# Designing a nanobody against Pcc1

Our target is the Pcc1 subunit of the KEOPS complex from Sulfuracidifex metallicus. The site combines the edge of a beta strand with the helical surface beside it.

Target sequence: MNAKVNVKLSNIEGKNAELLYGAIRQEEIDKDLVTLELEGNSLSIKICACSYTKTRAILNSYILWLYTILQSLEEVEKNDREITP

Starting nanobody: EVQLQASGGGFVQPGGSLRLSCAASGATFSNYAMGWFRQAPGKEREFVSAIAILGITIHYYADSVKGRFTISRDNSKNTVYLQMNSLRAEDTATYYCAWGTPFDILDNPEYWGQGTQVTVSS

In silico complex, binder last:
């Protein structure tokens, strides 16, 4: 029996939702089990696997990966020696 | 130790709406998750929905409830709500609030509240 879970990551700043979508789409990981959609500043992930345990494992891997990317992007923007003129 | 108080269950006709609330007391971390599971008689408990904070806000929905249920959080970050619209007989169950981390909320949350009954019947 397949377990289906839908996840929406919200309040993603600036264009980071597009960057995350592009980065994840390049990966071939579980493409027959995972559907990604970009919805404005939100990223939606639909996972359908053969068991709830596998669905959880796949989803948690994506969430950890996304969190890591977002933290890295935030650090880059924070350390930007930016030009404010 | 986290304590969870769930409320808002009741009787409703098919197509109706209910709003469940779950208030947490105790320690709260900046990265956490709260959510809802349900269990109908004779069935295993199943995940319904959750909201997690991990730098950003993450909303989780079982496919069976996506589009009908909306999970949200109050400004104090201690209370989550489950707005249940377009209710069906299949949604009849005891609903349990749960608290954990973004990585364990789907199947092994650390703390559970007592159930609140939702009955959808003609």
């Amino acid at each position: 029996m397949n377990a289906k879970v839908n996840v929406k990551l919200s309040n993603i700043e600036g264009k980071n939702a597009e960057l995350l979508y592009g980065a994840i789409r390049q990966e071939e990981i579980d493409k027959d089990l995972v559907t990604l959609e970009l919805e404005g500043n939100s990223l939606s992930i639909k996972i359908c696997a053969c068991s709830y345990t596998k669905t959880r494992a796949i989803l948690n891997s994506y969430i950890l990966w996304l969190y890591t990317i977002l933290q890295s992007l935030e650090e880059v923007e924070k350390n930007d020696r930016e030009i404010t003129p | 130790e986290v304590q969870l108080q769930a409320s808002g269950g009741g009787f409703v006709q098919p197509g109706g709406s209910l709003r469940l609330s779950c208030a947490a007391s105790g320690a709260t971390f900046s990265n956490y998750a709260m959510g809802w599971f349900r269990q109908a008689p004779g069935k295993e408990r199943e995940f319904v929905s959750a909201i997690a904070i991990l730098g950003i806000t993450i909303h989780y929905y079982a496919d069976s409830v996506k589009g009908r249920f909306t999970i949200s959080r109050d400004n104090s970050k201690n209370t989550v709500y489950l707005q249940m619209n377009s209710l069906r007989a299949e949604d009849t169950a005891t609903y349990y609030c749960a608290w954990g981390t973004p990585f364990d909320i789907l199947d092994n949350p650390e703390y559970w509240g007592q159930g609140t009954q939702v009955t959808v019947s003609s």

Numbering runs sequentially along each chain, without an antibody scheme. Nothing here is measured in a lab: structures and outcomes alike are computer predictions. Each candidate is built on the running best and compared with it, and its edits carry forward only if it comes out ahead.

## CDR2 and its CDR3 neighbours

We begin with I56P and T101S. In CDR2, the binder's Ile56 packs against target Leu9, Ile12 and Leu70, while its Thr101 has no steady contact. Predicted binding is much weaker, and no reliable pose emerges. Proline may distort the loop as well as removing hydrophobic reach.

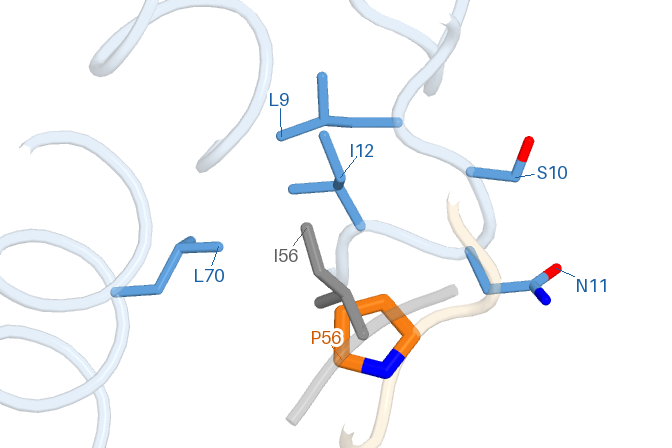
I56P, laid onto the earlier pose near target Leu9, Ile12 and Leu70, with the old side chain gray, the new one orange and target residues blue. Dashes in these pictures mark polar contacts in a single prediction; the text goes by what most predictions agree on, which may be fewer bonds.

Next come H59D and F103M. The binder's His59 hydrogen-bonds to target Lys8, backbone to backbone, and to Ser10. Its Phe103 rests on target Ile63 and Leu64, with a backbone bond to Asn60. Computed binding goes down. With no dependable pose, we cannot tell which edit is responsible.

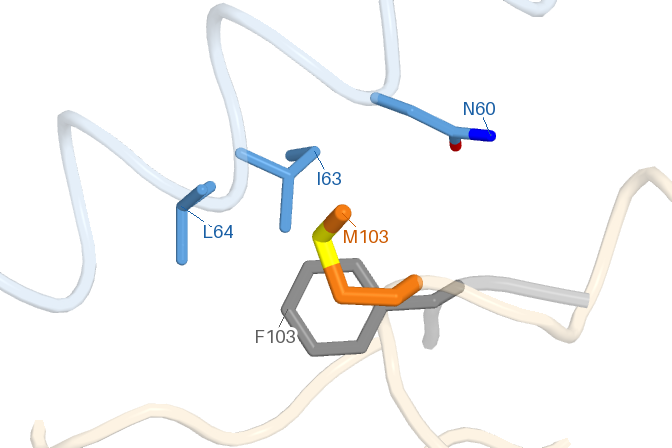
F103M beside target Asn60, Ile63 and Leu64.

Now take T57Q with F103H. The binder's Thr57 pairs its backbone with target Ser10, and Phe103 covers the same helical patch. This is a far poorer predicted binder, again without a convincing placement. Histidine keeps a ring, but may be too polar for those greasy neighbours.

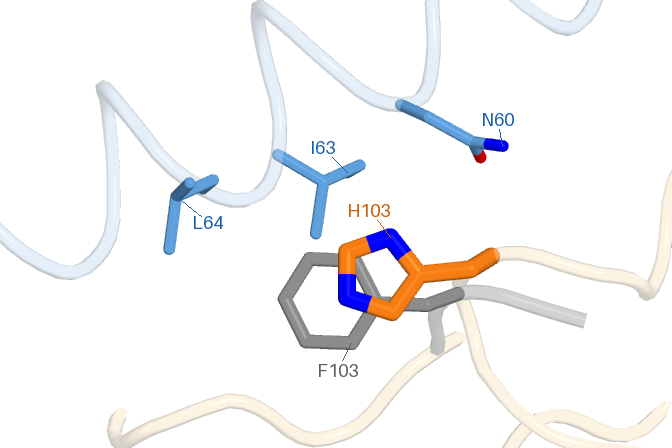
F103H with target Asn60, Ile63 and Leu64.

The following candidate pairs I56P with D107S, changing the isoleucine against target Leu9, Ile12 and Leu70 and an aspartate against target Arg56. Computed binding drops sharply, leaving the pose uncertain. Two large losses now share the proline, although removing a negative charge beside arginine could also hurt.

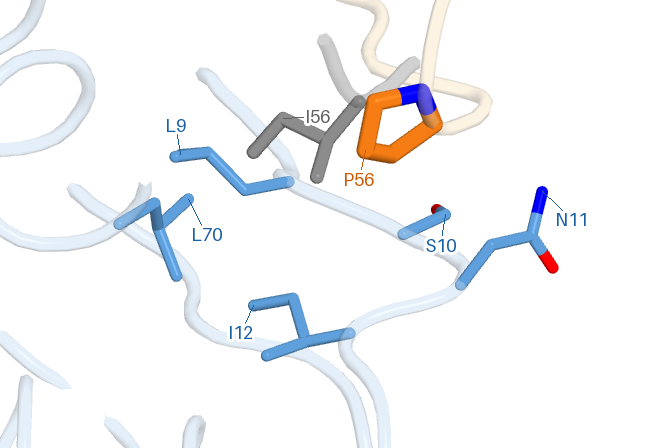
I56P overlaid on the earlier pose, near target Leu9, Ile12 and Leu70.

## The strand edge and the helix around target Arg56

Consider T57I and L106I. The binder's Thr57 makes that backbone bond to target Ser10, and its Leu106 touches target Arg56 and Leu59. The result is a better predicted binder, and becomes the running best.

Ile57 keeps the bond and adds packing on target Asn11, while Ile106 keeps both of leucine's partners. Elsewhere, binder Ile58 loses target Ile63, and binder Tyr60 loses target Val7. Isoleucine suits strands and offers more nonpolar surface than threonine, which may help, but the two edits share the credit.

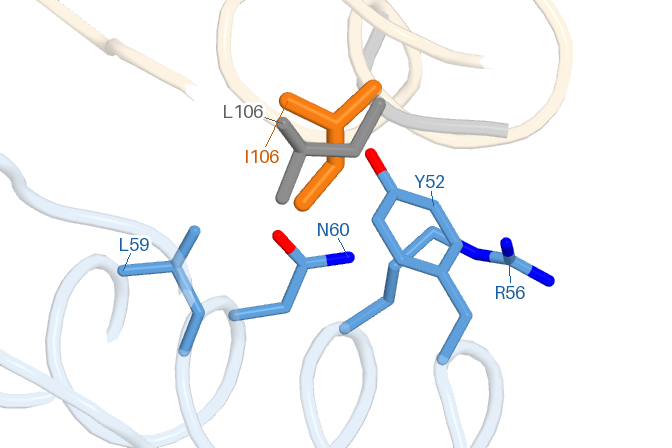
L106I among target Tyr52, Arg56, Leu59 and Asn60.

Then we have I57G and D107P. The binder's Ile57 lies along target Ser10 and Asn11, and its Asp107 now forms a salt bridge with target Arg56. Predicted binding is far weaker, with no trustworthy pose. Glycine probably loosens the strand, and proline cannot supply the charge.

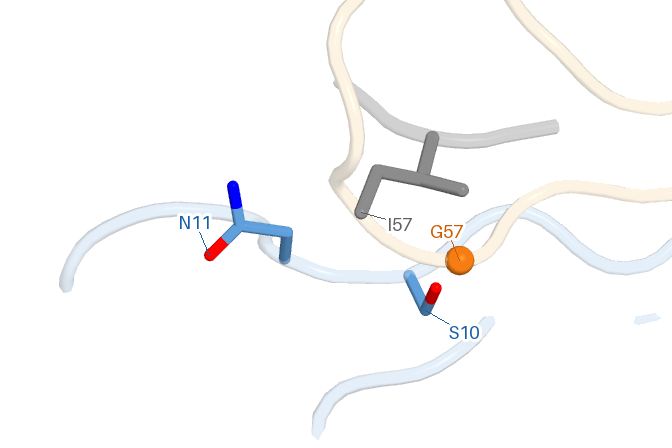
I57G placed on the earlier pose, beside target Ser10 and Asn11.

P102L and I106D both sit in CDR3, where Pro102 only grazes target Asn60 and Ile63, and Ile106 packs on target Arg56 and Leu59. Computed binding falls a long way. Yet Leu102 reaches target Tyr67, and Asp106 forms a salt bridge with Arg56 while still touching Leu59. Binder Phe103 switches its backbone bond from target Asn60 to Arg56, suggesting a shifted loop. That shift, or a charge beside leucine, may cost more than the new contacts return.

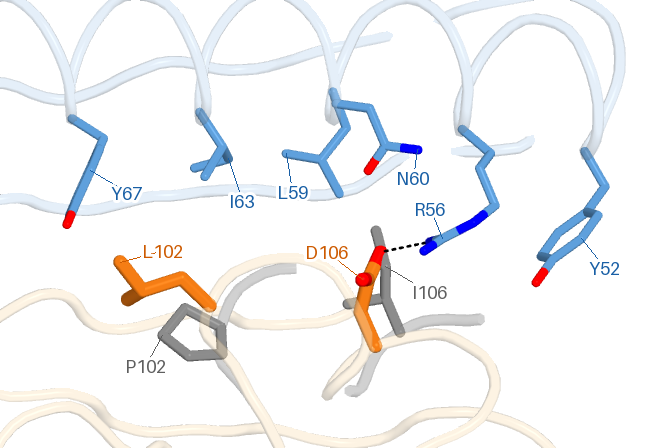
I106D and P102L, with target Arg56, Leu59, Asn60 and Tyr67.

What about F103L with I106M? The binder's Phe103 covers target Ile63 and Leu64, and its Ile106 meets target Arg56 and Leu59. Predicted binding is weaker. Leu103 packs on Asn60 and Ile63 but misses Leu64, while Met106 trades Arg56 for target Val5 and Tyr52. Both remain hydrophobic, so shape probably matters too.

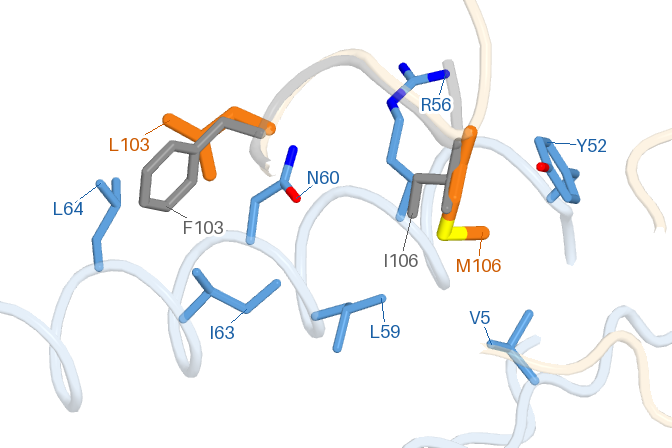
F103L and I106M, with target Val5, Tyr52, Arg56, Ile63 and Leu64.

## Between strand and helix

We turn to I58N and D107H. The binder's Ile58 touches target Leu9, and its Asp107 holds the salt bridge to target Arg56. The candidate is a much poorer predicted binder and finds no clear pose. Plausibly both hurt: an amide faces a hydrophobic residue, and the arginine loses its countercharge.

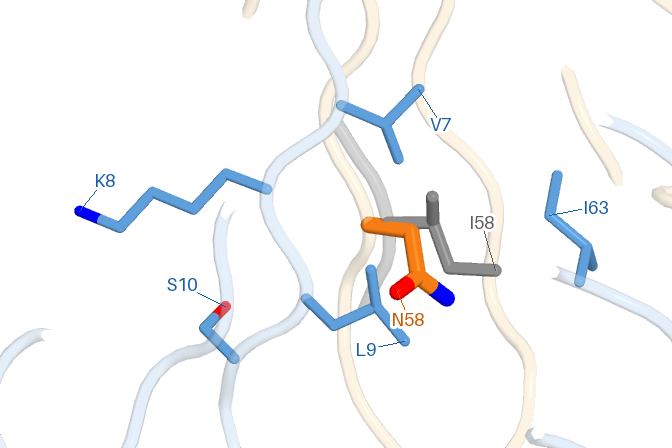
I58N superimposed on the earlier pose, near target Val7, Leu9 and Ile63.

I56T and I58F change two binder isoleucines that share target Leu9, the first also touching Ile12 and Leu70. Computed binding goes down steeply, and the placement is unreliable. Threonine may be too small and polar at one position, or phenylalanine too bulky at the other.

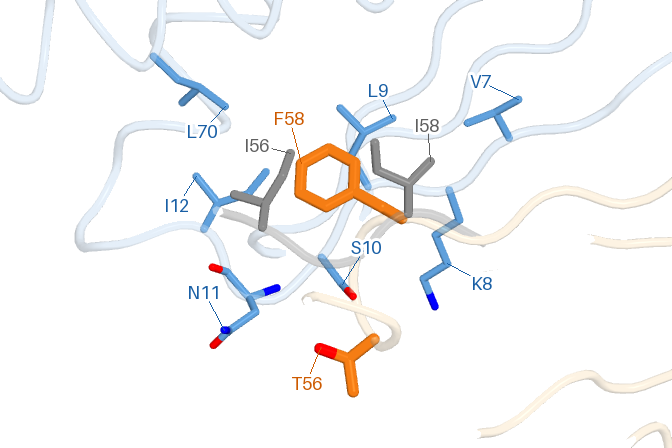
I58F and I56T on the earlier pose, near target Val7, Leu9, Ile12 and Leu70.

Next are I56F and D104Y. The binder's Ile56 has the same three hydrophobic partners, and its Asp104 has no consistent contact. Predicted binding is stronger, so both edits join the running best.

Phe56 keeps target Leu9 and Leu70, and exchanges Ile12 for Ile63 and Tyr67. Tyr104 packs on target Arg56. Nearby contacts rearrange, with binder Ile58 regaining target Ile63 and binder Ile106 trading target Leu59 for Thr55. One ring seems to fill the space between strand and helix, and the other offers arginine a flat surface. Either could drive the gain.

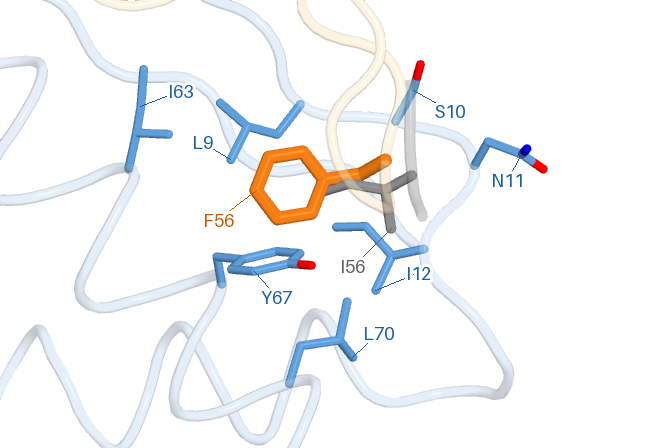
I56F among target Leu9, Ile12, Ile63, Tyr67 and Leu70.

## Along the helical face

Now we try F103I and D107E. The binder's Phe103 currently packs on target Asn60 and Leu64, and its Asp107 bridges to target Arg56. Predicted binding is much weaker. Ile103 retains only the backbone bond to Asn60. Glu107 touches Arg56 without a salt bridge, and binder Tyr104 loses that arginine. Keeping the charge appears insufficient, though the lost ring may matter as much.

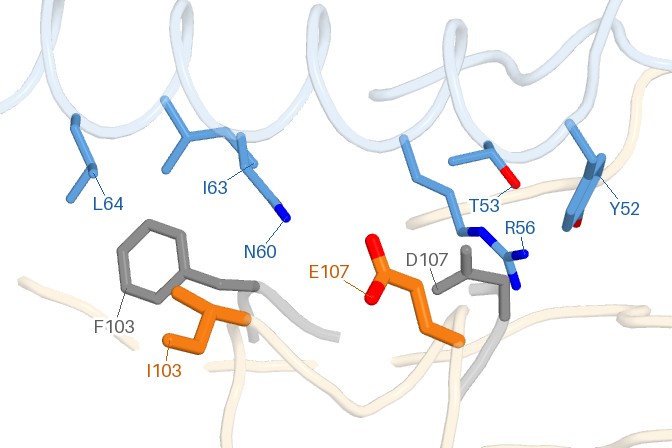
F103I and D107E, with target Arg56, Asn60, Ile63 and Leu64.

F56W and F103R replace two binder phenylalanines, one against target Leu9, Ile63, Tyr67 and Leu70, the other against target Asn60 and Leu64. Computed binding plunges, and no credible pose results. Tryptophan may overfill its space, and arginine brings charge to a largely nonpolar patch.

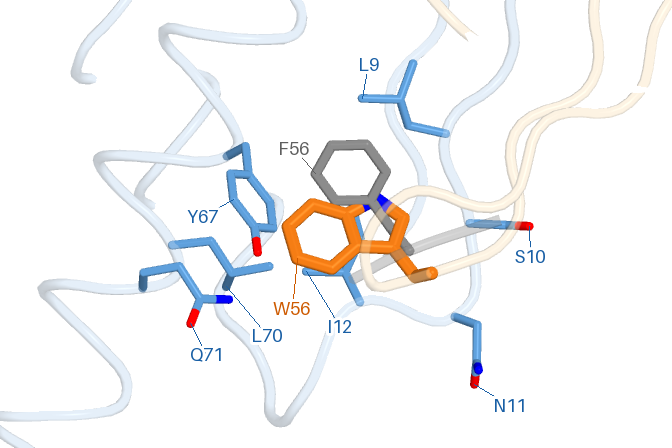
F56W laid onto the earlier pose, near target Leu9, Ile12, Tyr67 and Leu70.

Back in CDR2, take I53T and G55K. Ile53 makes no steady target contact, and Gly55 just brushes target Asn11 and Tyr67. Computed binding goes up, and this candidate becomes the running best.

Thr53 still has no steady partner. Lys55 lies along target Tyr67, Leu70 and Gln71, hydrogen-bonds to Gln71 and forms a salt bridge with Glu74. Its hydrocarbon stem and charged tip suit that surface, making it the likelier contributor, although it is never tested alone.

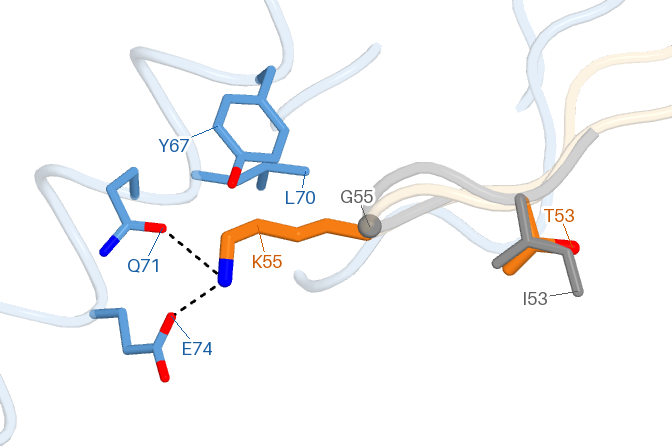
G55K and I53T, with target Tyr67, Leu70, Gln71 and Glu74.

## Around binder positions 56 and 106

Here the edits are I106Y and D107M. The binder's Ile106 now sits against target Tyr52, Thr55 and Arg56, and its Asp107 pairs with that arginine. This makes a far poorer predicted binder. Tyr106 touches target Val5, Arg56 and Leu59, and Met107 keeps contact with Arg56 but cannot form the salt bridge. Binder Phe56 also loses target Ile63 and Leu66, so the disturbance seems to spread.

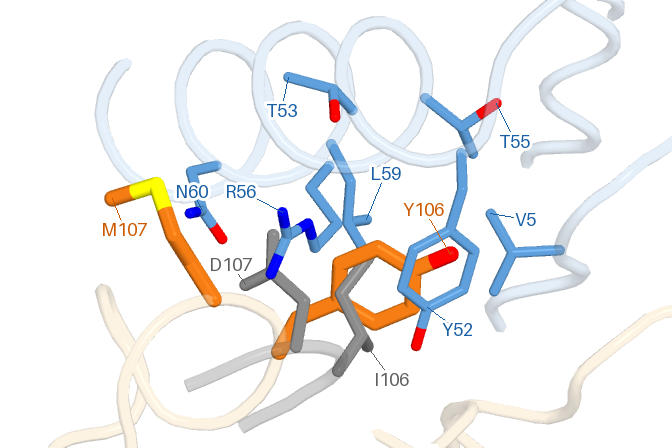
I106Y and D107M, with target Val5, Tyr52, Thr55, Arg56 and Leu59.

F56I and I106L restore two starting residues. In the running best, Phe56 touches target Leu9, Ile12, Ile63, Leu66, Tyr67 and Leu70, while Ile106 meets target Tyr52, Thr55 and Arg56. Computed binding goes down. Ile56 reaches only Leu9, Ile12 and Leu70, and Leu106 settles on Arg56 and Leu59. Binder Lys55 and Tyr104 lose packing too. This supports the earlier edits as a pair, without separating them.

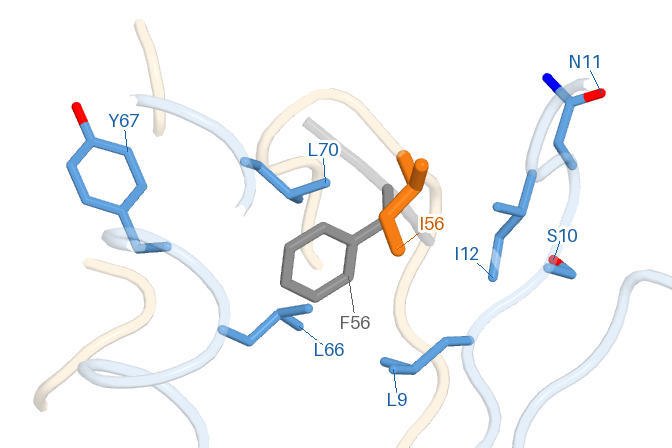
F56I near target Leu9, Ile12, Leu66, Tyr67 and Leu70.

I58V and I106V each remove one carbon. The binder's Ile58 spans target Leu9 and Ile63, and its Ile106 touches target Tyr52, Thr55 and Arg56. Predicted binding is weaker. Val58 keeps only Leu9 and Val106 only Arg56, suggesting that valine is too short to complete the packing.

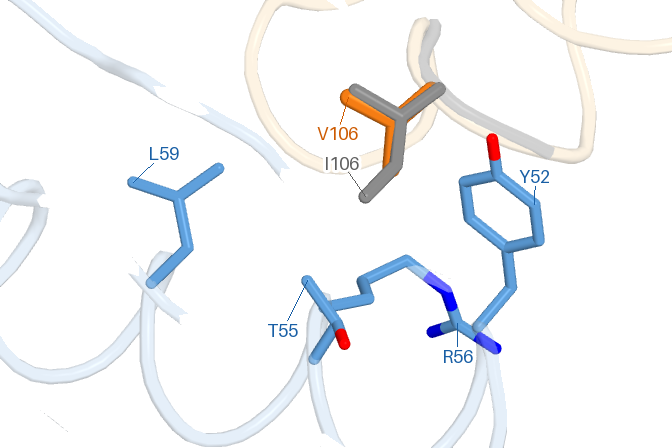
I106V beside target Tyr52, Thr55, Arg56 and Leu59.

Then come K55R and I106W. The binder's Lys55 runs from target Tyr67 to Glu74, and its Ile106 occupies the spot by target Tyr52, Thr55 and Arg56. Computed binding falls markedly. Arg55 keeps the salt bridge but loses Tyr67 and the hydrogen bond to target Gln71. Trp106 adds target Val5 and Leu59, while binder Phe56, Phe103 and Tyr104 each lose a contact. The large ring may gain its contacts at its neighbours' expense.

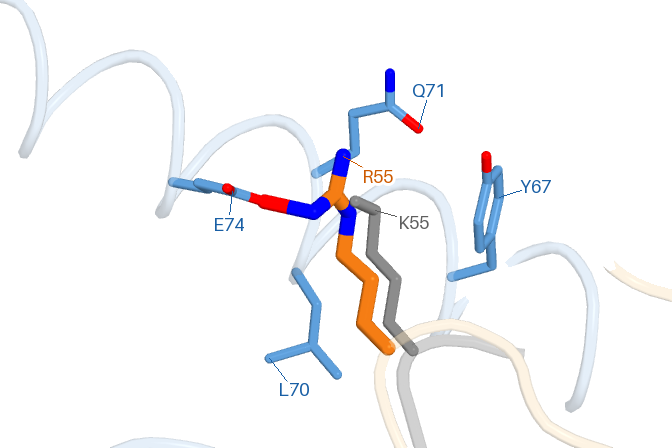
K55R with target Tyr67, Leu70, Gln71 and Glu74.

Consider F56E with D107Y. The binder's Phe56 sits in the hydrophobic cluster around target Leu9 and Leu70, and its Asp107 bridges to target Arg56. Predicted binding is far weaker, with no settled pose. A charge among nonpolar residues and a missing salt bridge are both plausible causes.

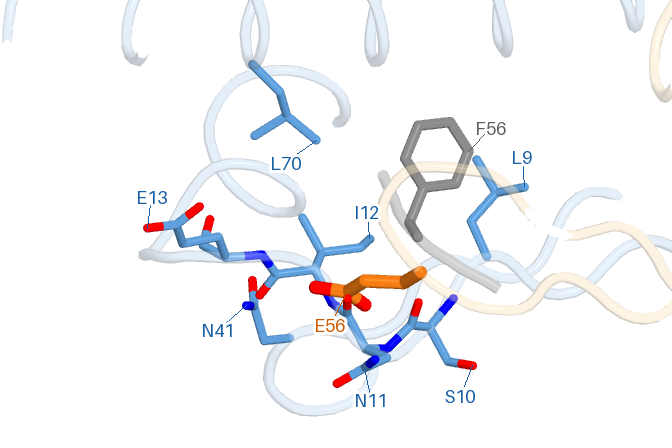
F56E overlaid on the earlier pose, near target Leu9, Ile12 and Leu70.

## What this surface asks of a binder

The overall best carries I53T, G55K, I56F, T57I, D104Y and L106I. It is a far better predicted binder than the start, though its modelled interface is only moderately confident.

Final nanobody: EVQLQASGGGFVQPGGSLRLSCAASGATFSNYAMGWFRQAPGKEREFVSAIATLKFIIHYYADSVKGRFTISRDNSKNTVYLQMNSLRAEDTATYYCAWGTPFYIIDNPEYWGQGTQVTVSS

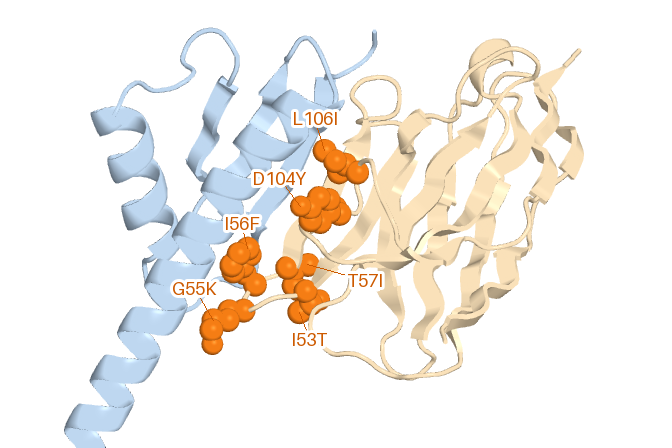
The whole final complex, with the target pale blue, the binder pale orange and side chains that differ from the start as orange spheres.

The predictions favor a binder that pairs with the target's strand while filling the hydrophobic space beside it. Binder residues 57, 59, 61 and 63 make backbone bonds to target Ser10, Lys8, Asn6 and Lys4, respectively. In CDR2, the preferred side chains are phenylalanine at 56 between strand and helix, isoleucine at 57 and 58, and lysine at 55 reaching target Gln71 and Glu74.

In CDR3, they favor Phe103 against target Asn60 and Ile63, with Tyr104, a medium-sized, branched Ile106 and a short, acidic Asp107 gathered around target Arg56. Every candidate that replaces Phe103 or Asp107 is a poorer predicted binder.

The computed results argue against proline or polar side chains at binder position 56, glycine at 57, shrinking the isoleucines at 58 and 106, and bulky rings at either. Because the edits all come in pairs, these individual preferences remain inferences.